How can a small protein grip a surface that combines charged side chains, exposed backbone and a loop bearing tryptophan? Each calls for a different partner: an opposite charge, a hydrogen bond or a nonpolar cover. This site belongs to a bacteriocin biosynthesis cyclodehydratase domain-containing protein from Nocardioides.

Target sequence: MASTSTRIRAQLHAPPTYLPHVSTVAELAGLRPTPTAGVALLVADRDEPAMTDRWAVDSLPHLVVRLGAGSVRVGPFVHPGVTACLHCLTVGGLVVDSRPAAYGDVDPALMSIALAWAVRDLATWQAGGLPTTWSTTVLLGADLRPEVTRWPRHPHCGCSWGLGVDVG

The starting binder, with 66 residues and two helices: SPLSEAEKAELTRKHRRKIRKMLREFAEVLREARRAGKSEEEIDELIEMMDHALEFQLARIERALQ

All structures and binding outcomes here are computed predictions, and none comes from an experiment.

At the start, binder K14, R60 and R63 form salt bridges to a target helix, while binder M22, F26, M50 and A53 surround target W161. Each trial changes the best design so far. Residues belong to the binder unless marked as the target's.

Q: In trial 1, what does E25R + M49E do, with one change in each helix?

A: It scores about level with the start, which is retained. Position 25 only grazes target W161 with either charge. M49 lies against target G164 and V165, whereas E49 just brushes target W161, so the methionine's contacts appear dispensable.

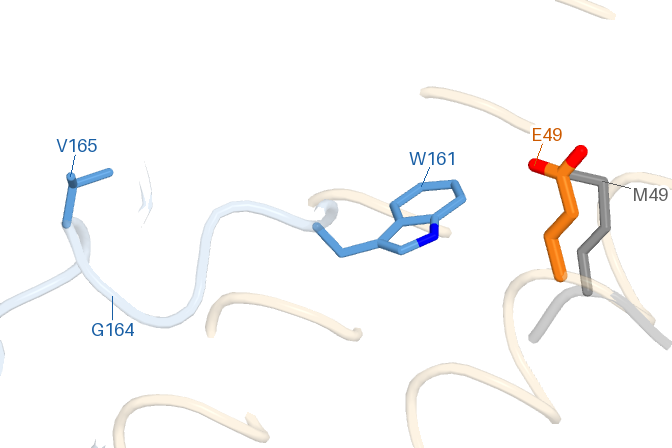
M49E near target W161, G164 and V165, with the old side chain gray, the new one orange and target residues blue. These views use one predicted model apiece and draw its polar contacts as dashes; a bond that most other predictions lack is treated as absent in the text.

Q: Trial 2 makes Q57N + E62R in helix 2. How does it fare?

A: It brings a predicted gain and is carried forward. Q57 only skims target G158 and C159, but the shorter N57 hydrogen-bonds to the backbone of target G158. Position 62 has no lasting contact in either form. A better-placed amide is the likelier cause, though neither change is tested alone.

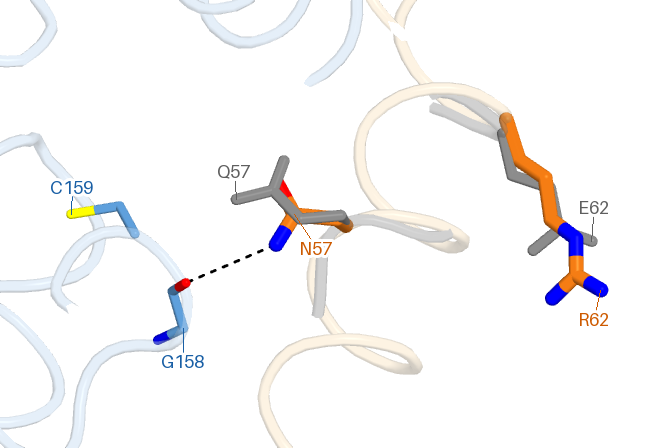
Q57N + E62R, shown with target G158 and C159.

Q: What follows in trial 3 from I61F, which adds a ring to helix 2?

A: The design is expected to be a stronger binder, and F61 is kept. Its own contacts do not explain this, since it touches target V57 less than isoleucine does. The effect may be indirect: K18 regains hydrogen bonds to the backbone of target A56 and V57, and M49 settles against target G164.

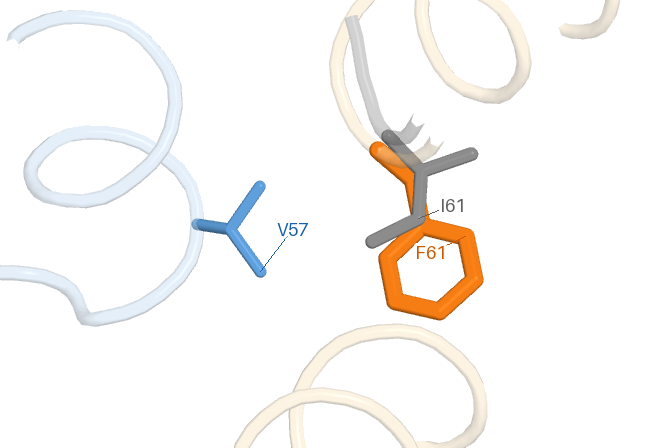
I61F beside target V57.

Q: How does A36S + M49F + H52F + F61I compare in trial 4?

A: It scores far below the best design so far, and the binder docks differently. F49 now meets target H87, C157 and G158, and F52 meets target D53, A56, V57 and H87. The new rings may compete for surfaces that F56 and R60 otherwise occupy. S36 and I61 make no stable contact.

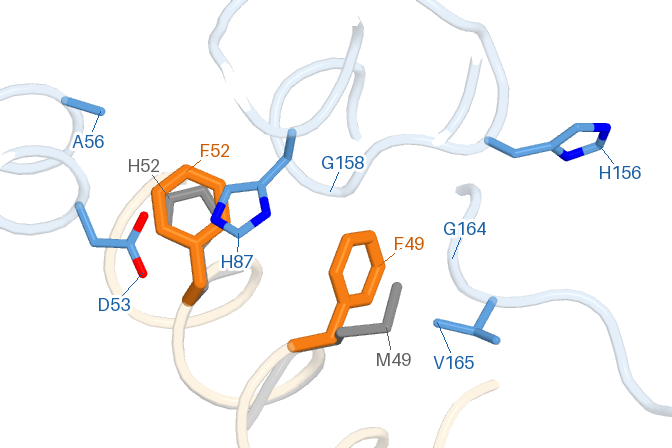
M49F + H52F, with the old binder laid onto the new pose, near target D53, A56, H87 and G158.

Q: Trial 5 makes the single change F56Q in helix 2. What happens?

A: The predicted loss is large, and the binder has no reliable placement. F56 rests on target H87, C157, G158 and C159. A flexible, polar glutamine probably cannot replace that broad nonpolar face.

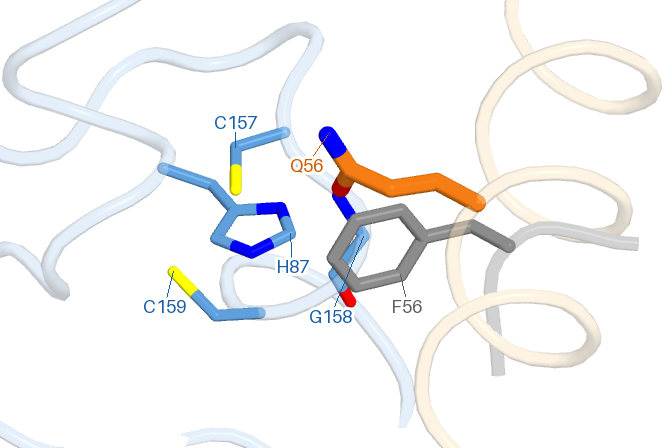
F56Q with target H87, C157, G158 and C159.

Q: What comes of F26Y + R60K + F61W + L65F in trial 6?

A: The calculation strongly disfavors it and settles on no clear complex. Beforehand, F26 touches target W161, and R60 lies along target A56 and V57 while pairing with target D53. Lysine keeps the charge but lacks arginine's flat, branched tip. That may matter, as may the added bulk at the other positions.

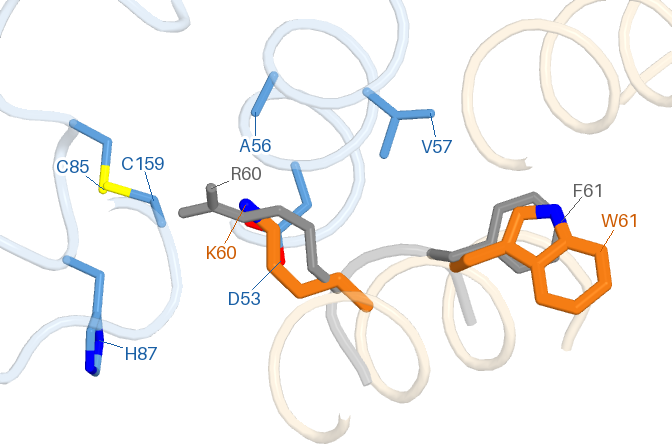
R60K + F61W, laid onto the earlier pose, near target D53, A56, V57 and H87.

Q: Trial 7 combines L3W + K18L + E25Y + L46H. Where does it stand?

A: It is expected to be a much weaker binder, with no dependable pose. Leucine cannot make K18's hydrogen bonds to target A56, V57 and S59. However, L3, E25 and L46 contact target R54, W161 and V165 respectively, so any of the changes could contribute.

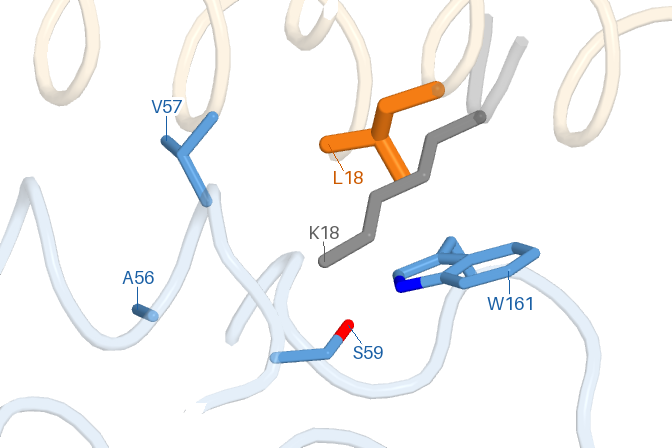
K18L among target A56, V57, S59 and W161.

Q: In trial 8, K18Q + R60L removes a positive charge from each helix. What is the result?

A: A large predicted loss follows, and the docking becomes uncertain. Leucine cannot form R60's salt bridge to target D53, and glutamine may not reach K18's hydrogen-bond partners. The two effects cannot be separated.

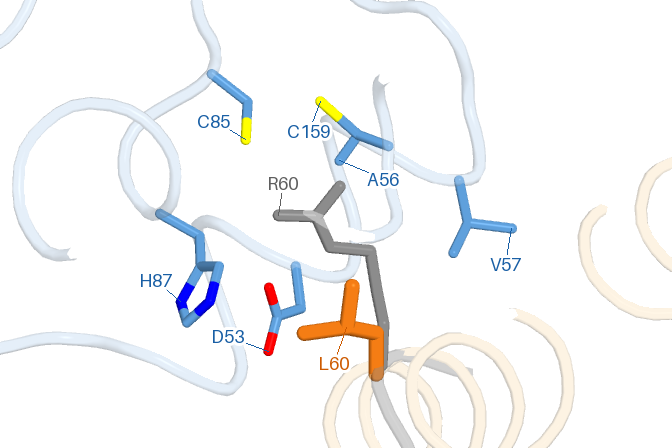
R60L, laid onto the earlier pose, near target D53, A56 and V57.

Q: How does trial 9, L3F + K18F + A33G + K38Q, turn out?

A: It scores far below the best design so far and cannot be placed with confidence. A phenyl ring offers none of K18's hydrogen bonding, and glycine may loosen helix 1. The loop changes also alter residues touching target R54 and V167.

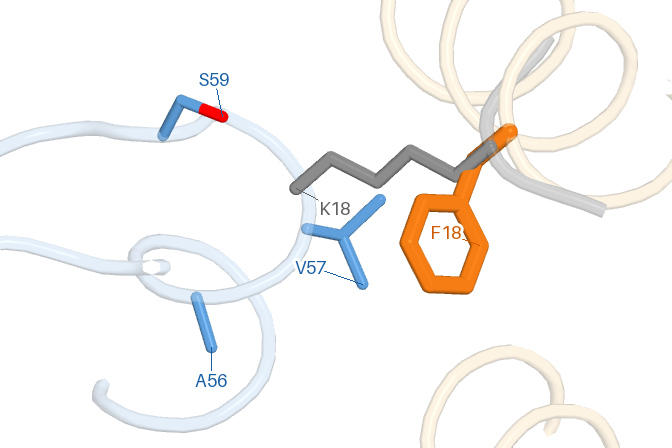
K18F, laid onto the earlier pose, beside target A56, V57 and S59.

Q: Trial 10 puts E55P + N57Q + L58A + F61M into helix 2. What is predicted?

A: A much weaker binder is expected, with no well-defined pose. E55 and L58 have no steady target partners, but proline lacks the backbone NH that a helix needs and may distort the turn carrying F56. The asparagine that bonds to target G158 is also gone.

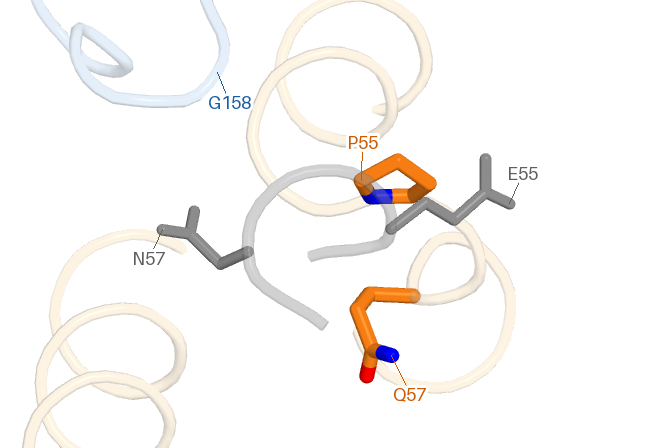
E55P + N57Q, laid onto the earlier pose, with target G158.

Q: What about V29W + F56L, one change per helix, in trial 11?

A: The pair is heavily disfavored by the calculation, and its position is unresolved. Leucine may cover less of the patch around target H87 than F56 does, consistent with trial 5. Tryptophan could also crowd the space where V29 meets target W161 and V167.

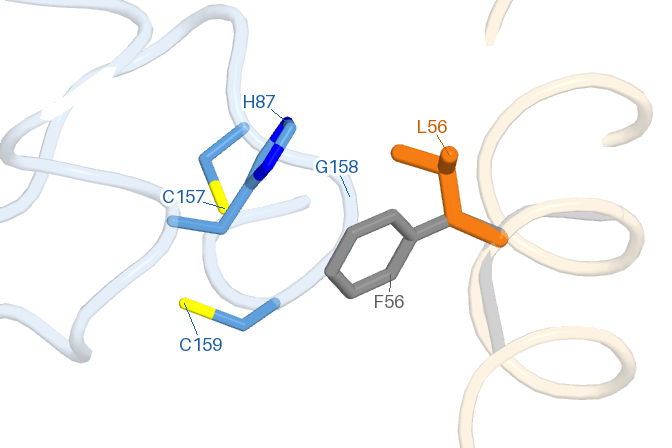
F56L, laid onto the earlier pose, against target H87, C157, G158 and C159.

Q: Trial 12 tries L3F + F61L near the two ends of the chain. How does it score?

A: It falls far below the best design so far, leaving no trustworthy pose. L3 leans on target R54, while F61 only brushes target V57. These modest contacts do not explain so large an effect from two nonpolar swaps.

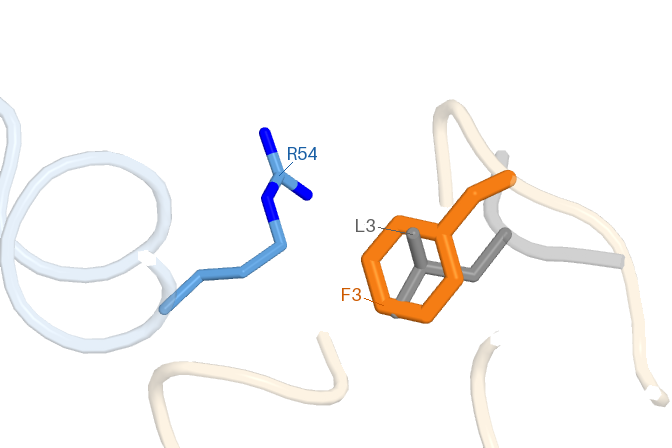
L3F next to target R54.

Q: Does M49Q, in helix 2, make a difference in trial 13?

A: The prediction is essentially unchanged, so M49 stays. Glutamine gives up methionine's packing against target G164 and V165, keeping only a light touch on the latter. As in trial 1, this position seems to tolerate a polar side chain.

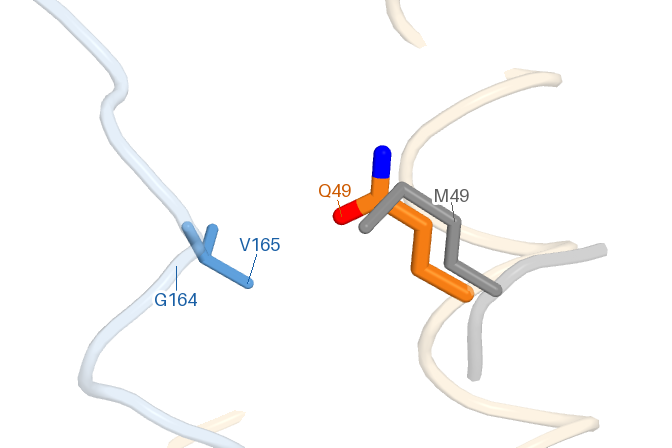
M49Q beside target G164 and V165.

Q: What does K21L + M49E + L58F + A59G do in trial 14?

A: It is favored by the calculation and becomes the best design so far. K21, in helix 1, has no steady partner, whereas L21 lies against target G162 and V165. E49 meets target W161, and F58 and G59 make no lasting contact.

Nearby, K18 trades its bonds to target A56, V57 and S59 for the backbone of target W161, and E25 bonds to the backbone of target G162. Helix 1 seems to engage the target loop more closely, although this trial alone cannot assign the credit.

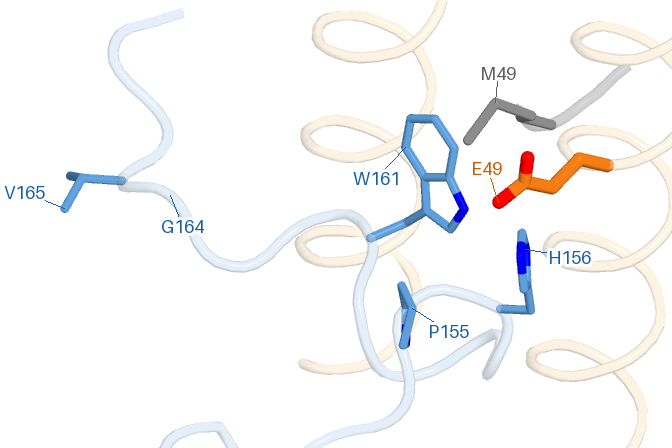
M49E with target P155, H156, W161, G164 and V165.

Q: Trial 15 introduces H15Y + L21V + R63K + Q66R. How does it compare?

A: The outcome is a large predicted loss. K63 still touches target D53 but loses the salt bridge, and the shorter V21 reaches target G162 but not target V165. K18 also loses its bond to target W161. Positions 15 and 66 keep their contacts, making the other two changes likelier causes.

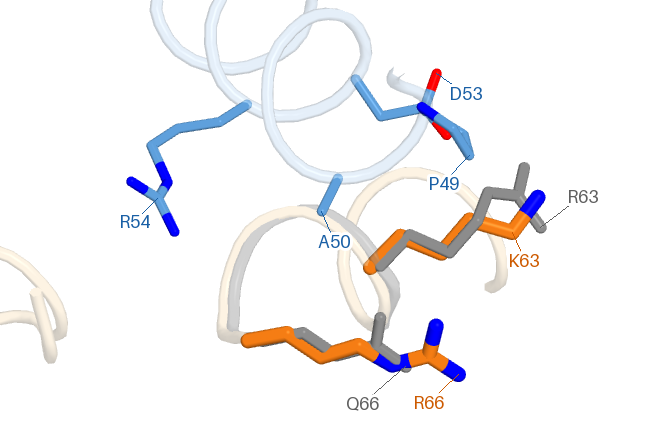
R63K + Q66R near target P49, A50, D53 and R54.

Q: In trial 16, L21K + E49M + G59A + R62E restores four starting residues. What follows?

A: The variant is expected to be a weaker binder. K21 lacks leucine's hold on target G162 and V165, M49 only skims the target loop, and K18 and E25 lose their bonds to that loop's backbone. Positions 59 and 62 remain without steady contacts.

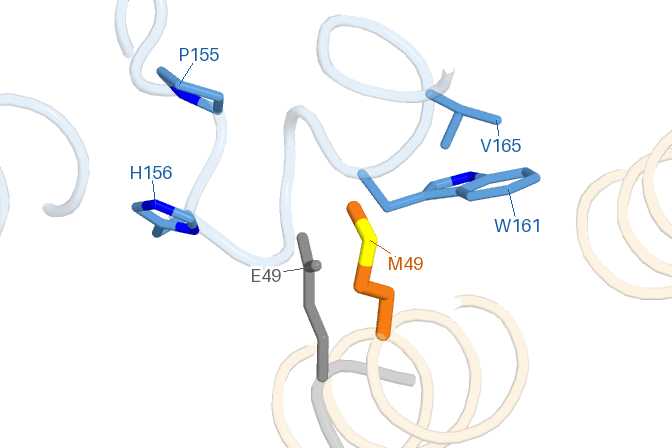
E49M with target P155, H156, W161 and V165.

Q: Where does L21K + N57Q + F58P + G59A land in trial 17?

A: It scores far below the best design so far, with no convincing pose. The changes replace L21 and N57, which both contact the target loop. Position 58 has no steady contact, but proline there plausibly disrupts helix 2, echoing trial 10.

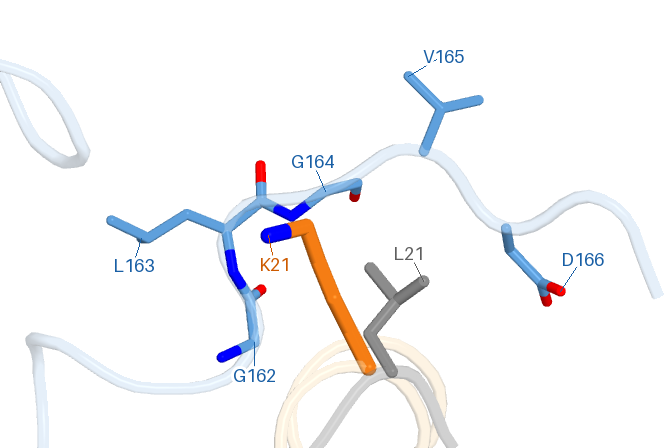
L21K, laid onto the earlier pose, along target G162 to D166.

Q: What does L21K do by itself in trial 18?

A: It gives a predicted loss. Lysine leaves target G162 and V165 and merely grazes target D166, despite their opposite charges. E25 loses its bond to target G162, and K18 returns to target A56, V57 and S59. Leucine thus appears to support its neighbors' hydrogen bonds to the loop as well as supplying nonpolar contact.

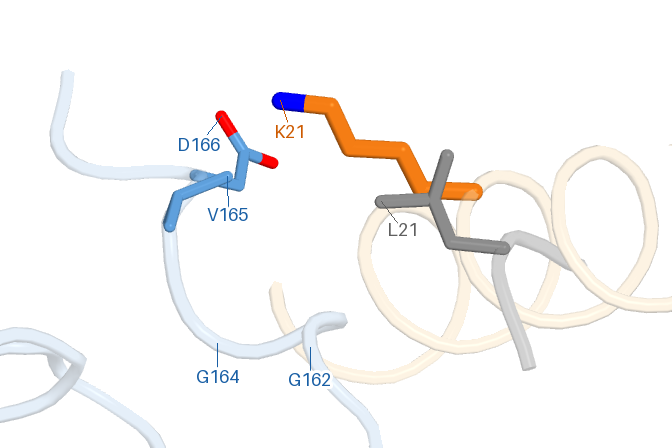
L21K near target G162, G164, V165 and D166.

Q: Trial 19 makes R24E + V29F in helix 1. How does it fare?

A: The calculation disfavors it. F29 keeps valine's contact with target W161 and adds target V165, but L21 loses its own contact with that valine, so the ring may be displacing the leucine. Position 24 has no stable partner, though its charge reversal could also count.

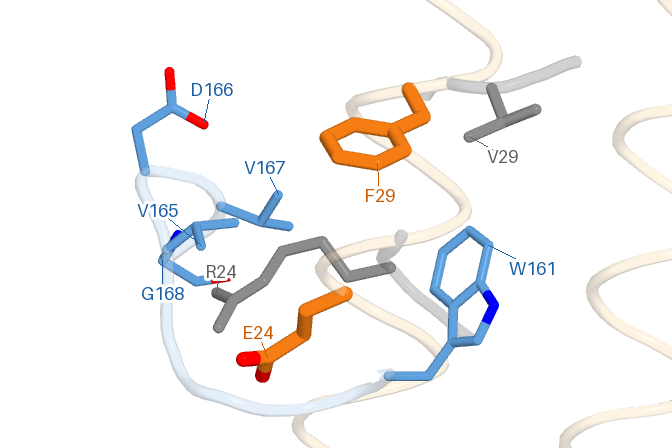
R24E + V29F with target W161 and V165 to G168.

The best design overall comes from trial 14 and scores far above the start. It carries K21L + M49E + Q57N + L58F + A59G + I61F + E62R.

Final sequence: SPLSEAEKAELTRKHRRKIRLMLREFAEVLREARRAGKSEEEIDELIEEMDHALEFNFGRFRRALQ

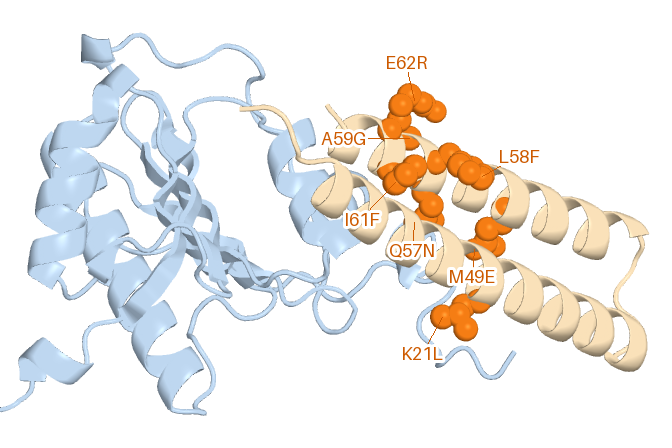
The whole final complex, with the target pale blue, the binder pale orange and side chains that differ from the start as orange spheres.

Along the target's loop and the segment before it, the predictions favor nonpolar cover combined with backbone hydrogen bonds. Aromatic F56 covers target H87 and C157 to C159, and L21 covers target G162 and V165; single changes support both. M22, F26, V29, M50 and A53 enclose target W161, while K18, E25 and the short amide of N57 bond to nearby target backbone. Position 49 accepts polar side chains.

Along the target helix, the favored design pairs R60 and R63 with target D53 and K14 with target D58, and rests L3 and L11 on target R54. Phenylalanine is preferred to isoleucine at 61, despite little direct contact.

The predictions argue directly against glutamine at 56 and lysine at 21. Combined changes suggest, less certainly, avoiding proline in helix 2, replacements for K18, R60 or R63, and bulky rings at 3, 29, 49 or 52.